The starting design was a nanobody that sat against a largely helical face of its target, the sulfur reduction protein DsrE. All the structures and binding outcomes described here came from computation, and none was measured.

The target sequence: MADHHYLDNEEKSVVIVMTSGPSTAHRCATPFYIGAILASMEAEVSIFFTMEAVKLAQKGVAESFAAMEGGKTIIEFIRDAKAAGVKLYLCKPAMPGYKLTESDIIEEVDEIANASKMADLILACDKSMFF

The starting nanobody: EVQVVESGGGLVQPGGSLRLSCAASGFSLGSSGKAIAWYRQAPGNQHERVAIIFSTGFTFYRDSVKGRFTISRDNAKNTGYLQMNSLKSEDTAVYYCATSIYSPKNGGKPYTYWGQGTQVTVSS

Co-folded model of the target and the binder:
């Protein structure tokens, strides 16, 4: 990797695969604020909800809890990520297991997508991480 | 109409301090999805982000100002601030306040609104 002090604008793409949900509330805020910070560093950032994290995309859920007592709600972190330009994806195959239909999903989700979309994003990105 | 207006720039000696203000109108800084950022531009250069504070209170600072600059906001006054300490000649620039606003009604994409800028000059 070349060290270019002129090229602070190198585009990087980051995929965050989010697997944690309300049963582990303390895990649910960091992916959004790290995503927002990475986007502020000019990375292209995608967050993909799968497994229990699908519940965070259900209307009413992210509004109802925080990662810590006295903290901001998860929906506030989601909205900060959106303001920073983070793209949010939801795993379609996981929806039936949580009894969710498309009308149950918050407007902040950019795309309801299949597992092949997640694989494509991971294969094309510079960095991926799981929460 | 969303607007941000900067103030507080001026001439200061190296090692000195300034506090910039960003007065917001047309939205509440305390509302979710509202981020306040400070950018700067020296002649001949591109804008660079100096600091940002998100509606949740988390902040980011460019490495060159970390430890010297502090971004904050006062929701009651609907005003953001950039406290600049230990100023160096390389901090000389026009400083811009910018806000990124997410709303589902805007097609789900954030919009960035810019102020007109305030000059900061660090010179002996």
């Amino acid at each position: 990797m070349a060290d270019h002090h002129y090229l602070d604008n190198e585009e990087k793409s980051v995929v965050i695969v989010m697997t944690s949900g309300p049963s582990t509330a303390h895990r649910c805020a960091t992916p959004f604020y790290i995503g927002a910070i990475l986007a502020s560093m000019e990375a292209e950032v995608s967050i993909f909800f799968t497994m229990e994290a699908v519940k965070l995309a259900q209307k009413g859920v992210a509004e109802s809890f925080a990662a810590m007592e006295g903290g901001k709600t998860i929906i506030e972190f989601i909205r900060d990520a959106k303001a920073a330009g983070v793209k949010l994806y939801l795993c379609k195959p996981a929806m039936p297991g949580y009894k969710l239909t498309e009308s149950d999903i918050i407007e902040e989700v950019d795309e309801i997508a299949n597992a092949s979309k997640m694989a494509d994003l991971i294969l094309a990105c510079d960095k991926s991480m799981f929460f | 109409e969303v607007q941000v207006v900067e103030s507080g720039g001026g001439l200061v000696q190296p090692g000195g301090s300034l506090r910039l203000s960003c007065a917001a109108s047309g939205f509440s800084l305390g509302s979710s999805g509202k981020a306040i950022a400070w950018y700067r531009q020296a002649p001949g250069n591109q804008h660079e982000r100096v600091a940002i504070i998100f509606s949740t209170g988390f902040t980011f600072y460019r490495d060159s100002v970390k430890g010297r600059f502090t971004i904050s906001r006062d929701n009651a006054k609907n005003t953001g601030y950039l406290q600049m300490n230990s100023l160096k000649s390389e901090d000389t620039a026009v400083y811009y306040c910018a806000t990124s606003i997410y709303s589902p009604k805007n097609g789900g994409k954030p919009y960035t609104y810019w102020g007109q800028g305030t000059q900061v000059t660090v010179s002996s």

With each chain numbered sequentially, not by an antibody scheme, the binder's CDR2 laid Phe54, Phe58 and Phe60 on a mostly nonpolar surface, while its Ser55 and Thr56 hydrogen-bonded to target Asp80. Binder Ser32 in CDR1 bonded to target Arg79, framework Arg49 bonded to target Ser40, and Tyr102 in CDR3 rested on target Lys82 and Glu108. Each variant was made from the best design so far, called the template.

The first variant changed binder Lys34 to Arg and Asn106 to Gly, and it scored above the starting design. Neither old residue had a steady contact, and afterwards Arg34 only grazed target Asp80 while Gly106 stayed free. Binder Tyr102 gained packing on target Arg79, and binder Pro104 loosened from target Glu107. These contacts did not clearly explain the gain. Both substitutions entered the template.

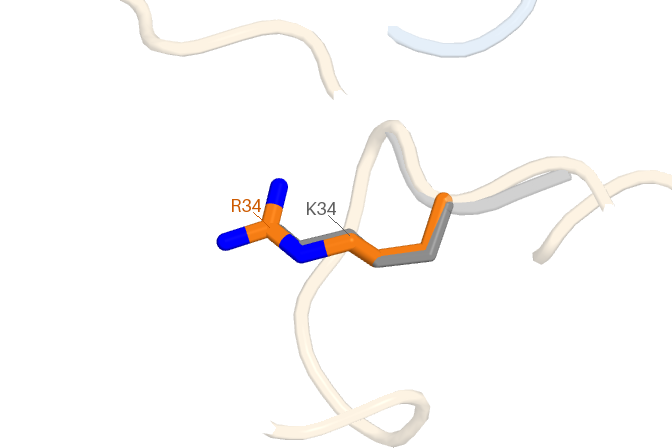
Binder Lys34 to Arg, with the old side chain gray and the new one orange; target residues, blue in the close-ups, were too distant to draw here. Here and below, any dashes link polar atoms that lie close in one sampled model; the text counts only contacts that most of the models share.

Changing binder Phe58 to Leu and Pro104 to Ser was predicted to impair binding severely. Phe58 had packed against the target's aromatic Tyr33 and Phe77, while Pro104 in CDR3 had brushed target Arg79, Glu107 and Glu108. The variant could not be placed reliably, and neither substitution could be blamed alone.

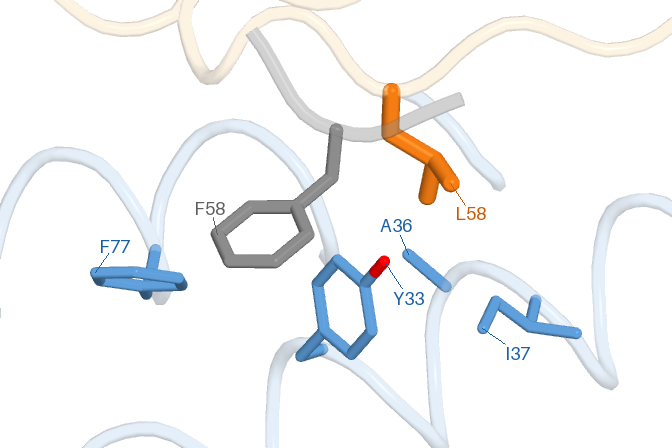
Binder Phe58 to Leu, beside target Tyr33, Ala36, Ile37 and Phe77.

With binder Ser55 changed to Glu and Thr56 to Pro, the design scored far below the template. Both original residues had hydrogen-bonded to target Asp80 through backbone and side chain, and no dependable pose remained. Proline has no backbone NH to donate, and glutamate would bring negative charge toward the aspartate, so either could have spoiled this site.

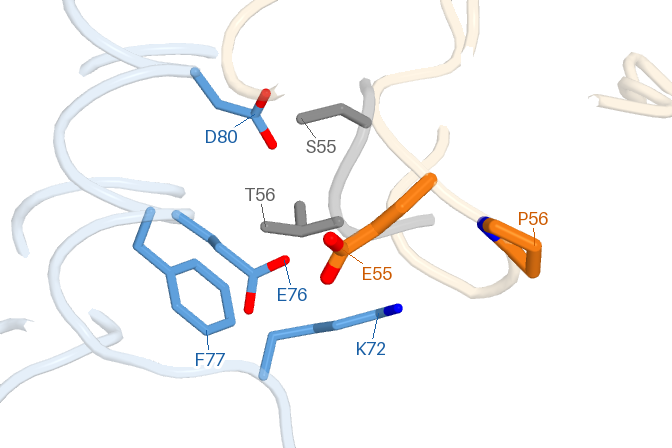
Binder Ser55 to Glu and Thr56 to Pro, laid onto the earlier pose near target Lys72, Glu76, Phe77 and Asp80.

Binder Phe58 to Asp, on its own, was predicted to impair binding greatly. The ring that had met target Tyr33 and Phe77 was gone, and the nanobody's placement became uncertain. Burying a charged carboxylate against those aromatic rings was probably too costly.

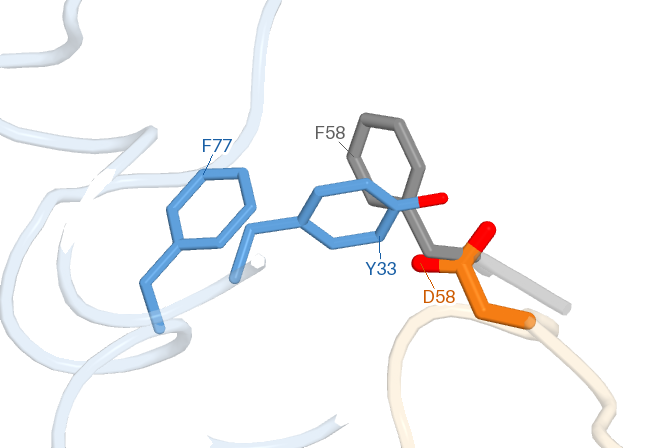
Binder Phe58 to Asp, with target Tyr33 and Phe77.

Next came binder Tyr102 to Met, which scored far below the template. Tyrosine had spanned target Arg79, Lys82, Ala83 and Glu108, whereas methionine kept only Lys82 and Glu108. The pose shifted, and among other rearrangements binder Phe58 left target Phe77. The broad, rigid ring may have helped to seat the whole nanobody.

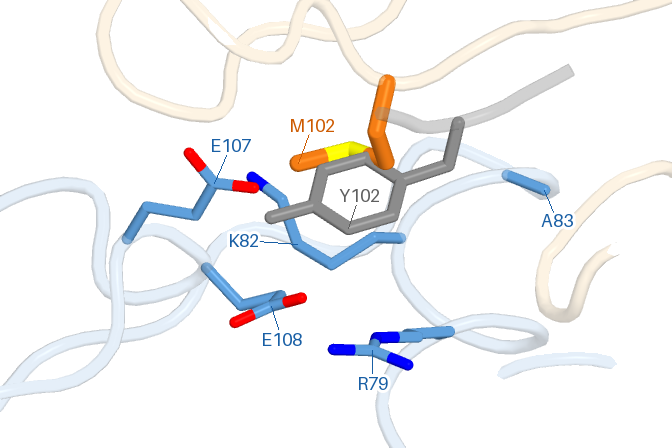
Binder Tyr102 to Met, among target Arg79, Lys82, Ala83, Glu107 and Glu108.

A variant pairing binder Ile52 to Val with Phe54 to Tyr was predicted to impair binding sharply. Ile52 had lain against target Ser40, and Phe54 against target Ala36, Asp80 and Ala84. No trustworthy pose emerged. An added hydroxyl might not have fitted near the alanines, though the shorter valine could also have lost useful packing.

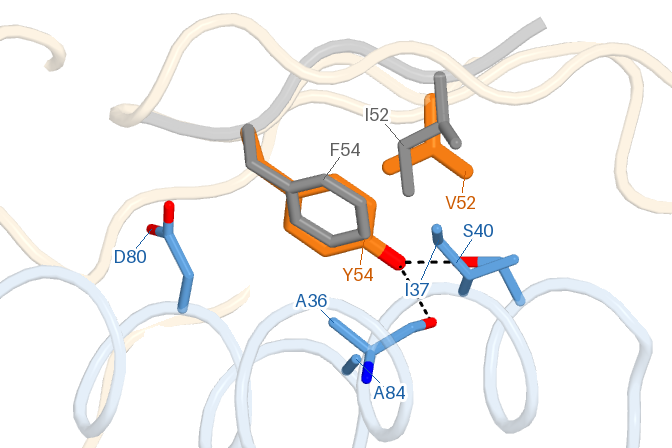
Binder Ile52 to Val and Phe54 to Tyr, with target Ala36, Ile37, Ser40, Asp80 and Ala84.

In the binder's CDR3, Pro104 to Asn with Lys109 to Tyr scored far below the template. Asn104 only skimmed target Glu107, and binder position 109 had no lasting contact before or after. Yet the nanobody moved, its Phe60 leaving target Ile37 and its Tyr102 leaving target Ala83, which suggested an indirect effect through loop shape.

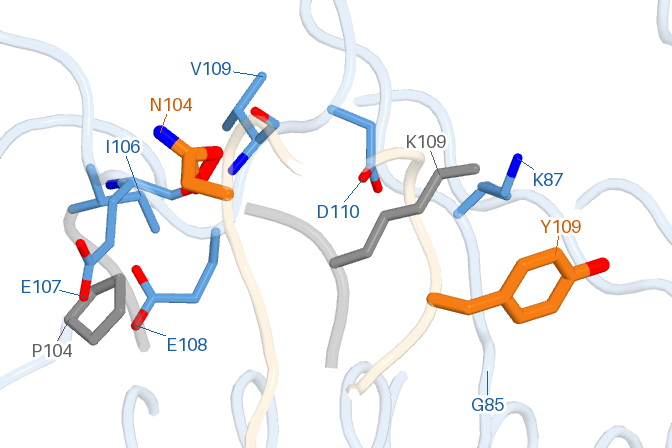
Binder Pro104 to Asn and Lys109 to Tyr, with the old binder laid onto the new pose near target Gly85, Lys87 and Ile106 through Asp110.

Binder Pro104 to Ser together with Gly107 to Ala was predicted to impair binding heavily. Both old residues had made only glancing contacts, Gly107 with target Asp110, but the variant had no reliable placement. Proline and glycine have unusual backbone preferences, so replacing either may have reshaped the loop.

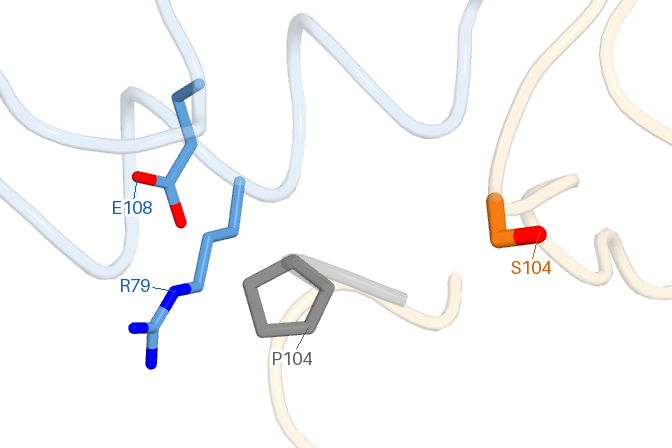
Binder Pro104 to Ser, laid onto the earlier pose beside target Arg79 and Glu108.

When binder Phe60 went to Pro and Pro104 to Val, the variant scored far below the template. Phe60 had covered target Ile37 and Met41, whereas proline hardly reached target Ser40, and Val104 only brushed target Glu107. Binder Phe58 also traded target Phe77 for Ile37. Lost nonpolar packing was a plausible cause, although the substitutions were not separated.

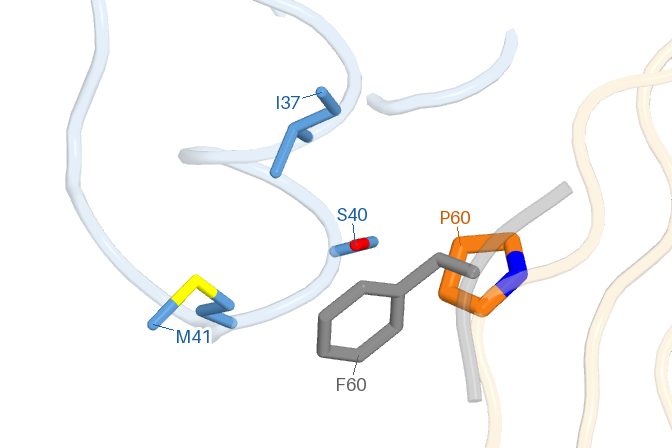
Binder Phe60 to Pro, facing target Ile37, Ser40 and Met41.

The combination of binder Arg34 to Asn and Tyr102 to Leu scored below the template. Asn34 lost the faint contact with target Asp80, and Leu102 kept target Arg79 and Lys82 but not Ala83 or Glu108. As the pose shifted, binder Thr56 lost its backbone hydrogen bond to target Asp80, so part of the cost may have arisen in CDR2.

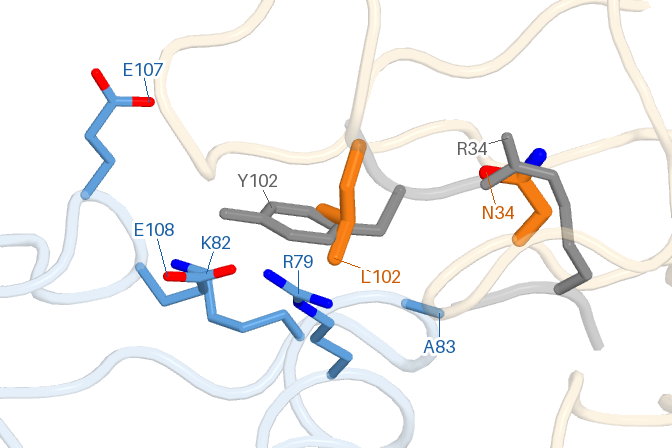
Binder Arg34 to Asn and Tyr102 to Leu, with target Arg79, Lys82, Ala83, Glu107 and Glu108.

Binder Phe58 to Gln left predicted binding about the same. Glutamine kept the packing on target Tyr33 and gave up Phe77. Apparently an aromatic ring was not essential here, and a neutral polar side chain could fit where the shorter, charged aspartate had not. The template kept Phe58.

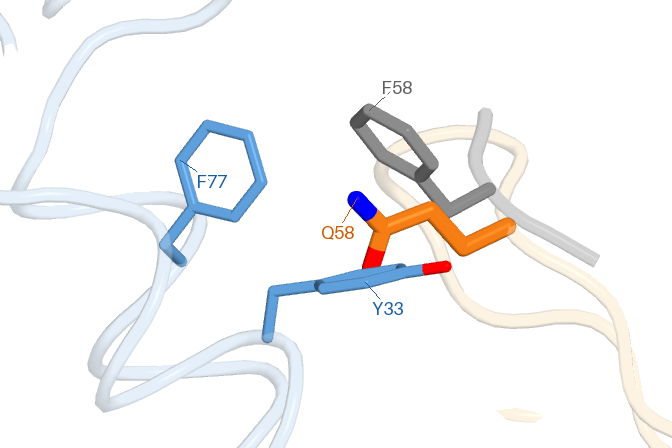
Binder Phe58 to Gln, next to target Tyr33 and Phe77.

Changing binder Pro104 to Lys scored roughly level with the template. Lysine lay along target Glu107 and hydrogen-bonded to the backbone of target Val109, but binder Tyr102 lost its packing on target Arg79 and Ala83. The gains and losses may have cancelled. The substitution was not kept, but it showed that this proline could be replaced.

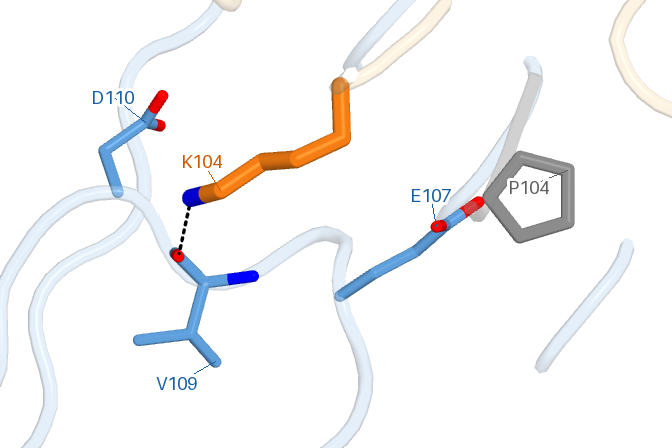
Binder Pro104 to Lys, with the old binder laid onto the new pose by target Glu107, Val109 and Asp110.

Binder Phe54 to Ser with Thr56 to Tyr was predicted to impair binding drastically. No convincing pose was found. Serine removed the ring that had met target Ala36 and Ala84, while tyrosine put bulk where threonine had nestled among target Lys72, Glu76 and Phe77 and bonded to Asp80. Either change might have been enough.

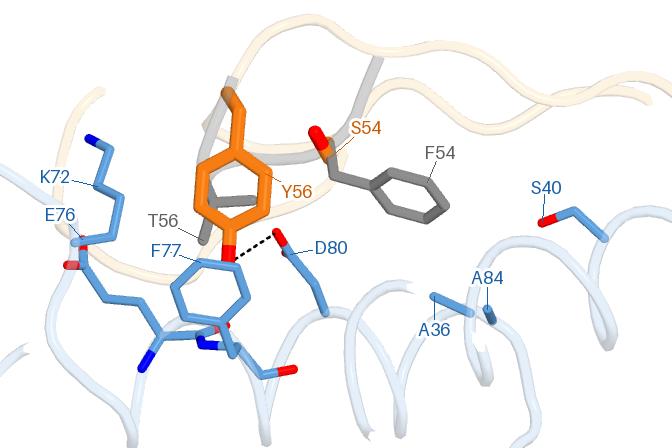
Binder Phe54 to Ser and Thr56 to Tyr, with target Ala36, Ser40, Lys72, Glu76, Phe77, Asp80 and Ala84.

Binder Phe58 to Ile was predicted to improve binding. Isoleucine held on to target Tyr33 and Phe77 and added Ile37, so its branched, nonpolar shape seemed to suit the patch. Binder Phe60 exchanged target Ile37 for Ser40, and binder Ser100 gained a hydrogen bond to the backbone of target Ala83, although binder Ser55 lost its side-chain bond to target Asp80. This variant became the template.

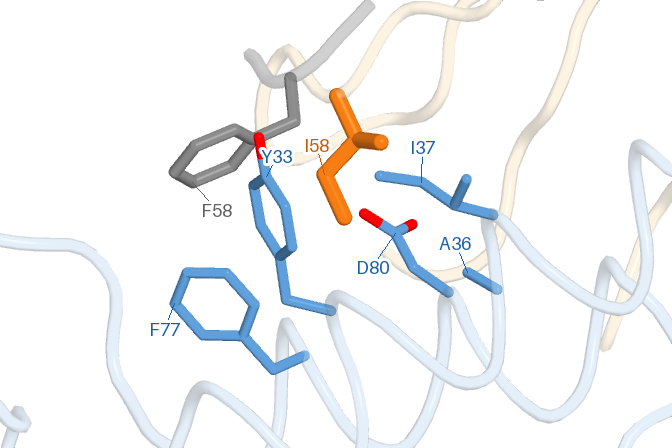
Binder Phe58 to Ile, among target Tyr33, Ala36, Ile37, Phe77 and Asp80.

A variant carrying binder Ser31 to Gly and Phe60 to Tyr scored above that template. Position 31 had no stable contact in either form, and Tyr60 lay on target Ser40 and Met41 just as phenylalanine had. The contacts therefore left the gain unexplained, and both substitutions were carried forward.

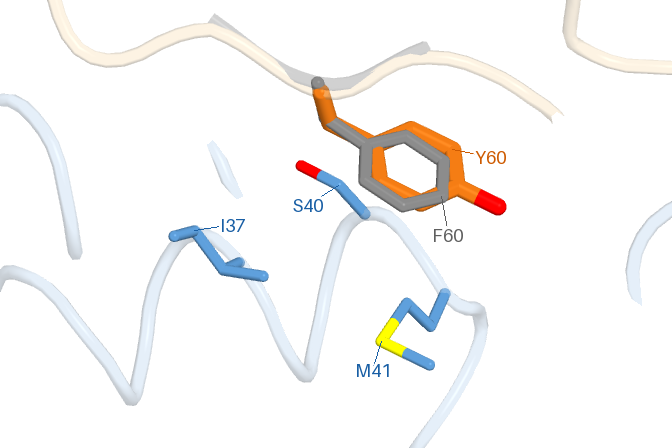
Binder Phe60 to Tyr, against target Ile37, Ser40 and Met41.

Taking binder Tyr102 to Arg was predicted to impair binding. Arginine still packed against target Arg79 and Lys82 and formed a salt bridge with Glu108, but it lost Ala83. Binder Ser32 and Pro104 also lost packing. The new charge pair apparently did not repay the loss of the ring, perhaps because the target's own positive charges lay so close. Tyr102 stayed.

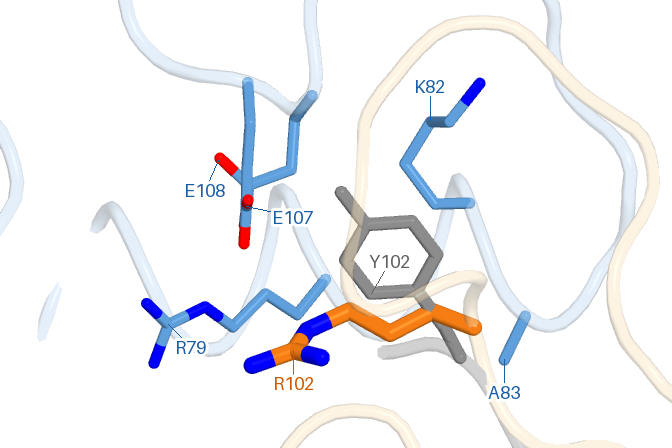
Binder Tyr102 to Arg, surrounded by target Arg79, Lys82, Ala83, Glu107 and Glu108.

The best design overall thus carried Ser31 to Gly, Lys34 to Arg, Phe58 to Ile, Phe60 to Tyr and Asn106 to Gly. It scored far above the starting nanobody, and its interface was predicted with confidence.

Its sequence: EVQVVESGGGLVQPGGSLRLSCAASGFSLGGSGRAIAWYRQAPGNQHERVAIIFSTGITYYRDSVKGRFTISRDNAKNTGYLQMNSLKSEDTAVYYCATSIYSPKGGGKPYTYWGQGTQVTVSS

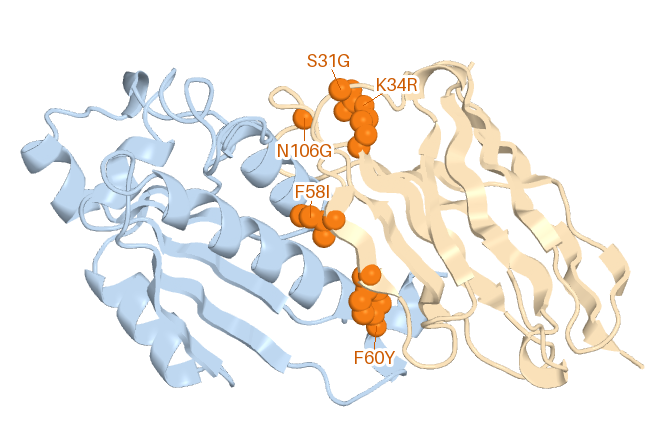
The whole final complex, with the target pale blue, the binder pale orange and the side chains that differed from the start as orange spheres.

So what did this target want from a binder? The predictions favored an interface carried by CDR2, with Phe54 against target Ala36 and Ala84, and the small, polar Ser55 and Thr56 offering hydrogen bonds to target Asp80, though these binder positions were only changed in pairs. At binder position 58 they preferred a branched, nonpolar isoleucine against target Tyr33, Ile37 and Phe77, and at position 60 an aromatic ring over target Ser40 and Met41. In CDR3 they favored Tyr102 across target Arg79, Lys82, Ala83 and Glu108, ahead of methionine or arginine. They argued against negative charge at binder position 58 and, less certainly because the substitutions came together, against proline in the contacting part of CDR2, bulk or acid beside target Asp80, and paired changes around the tip of CDR3.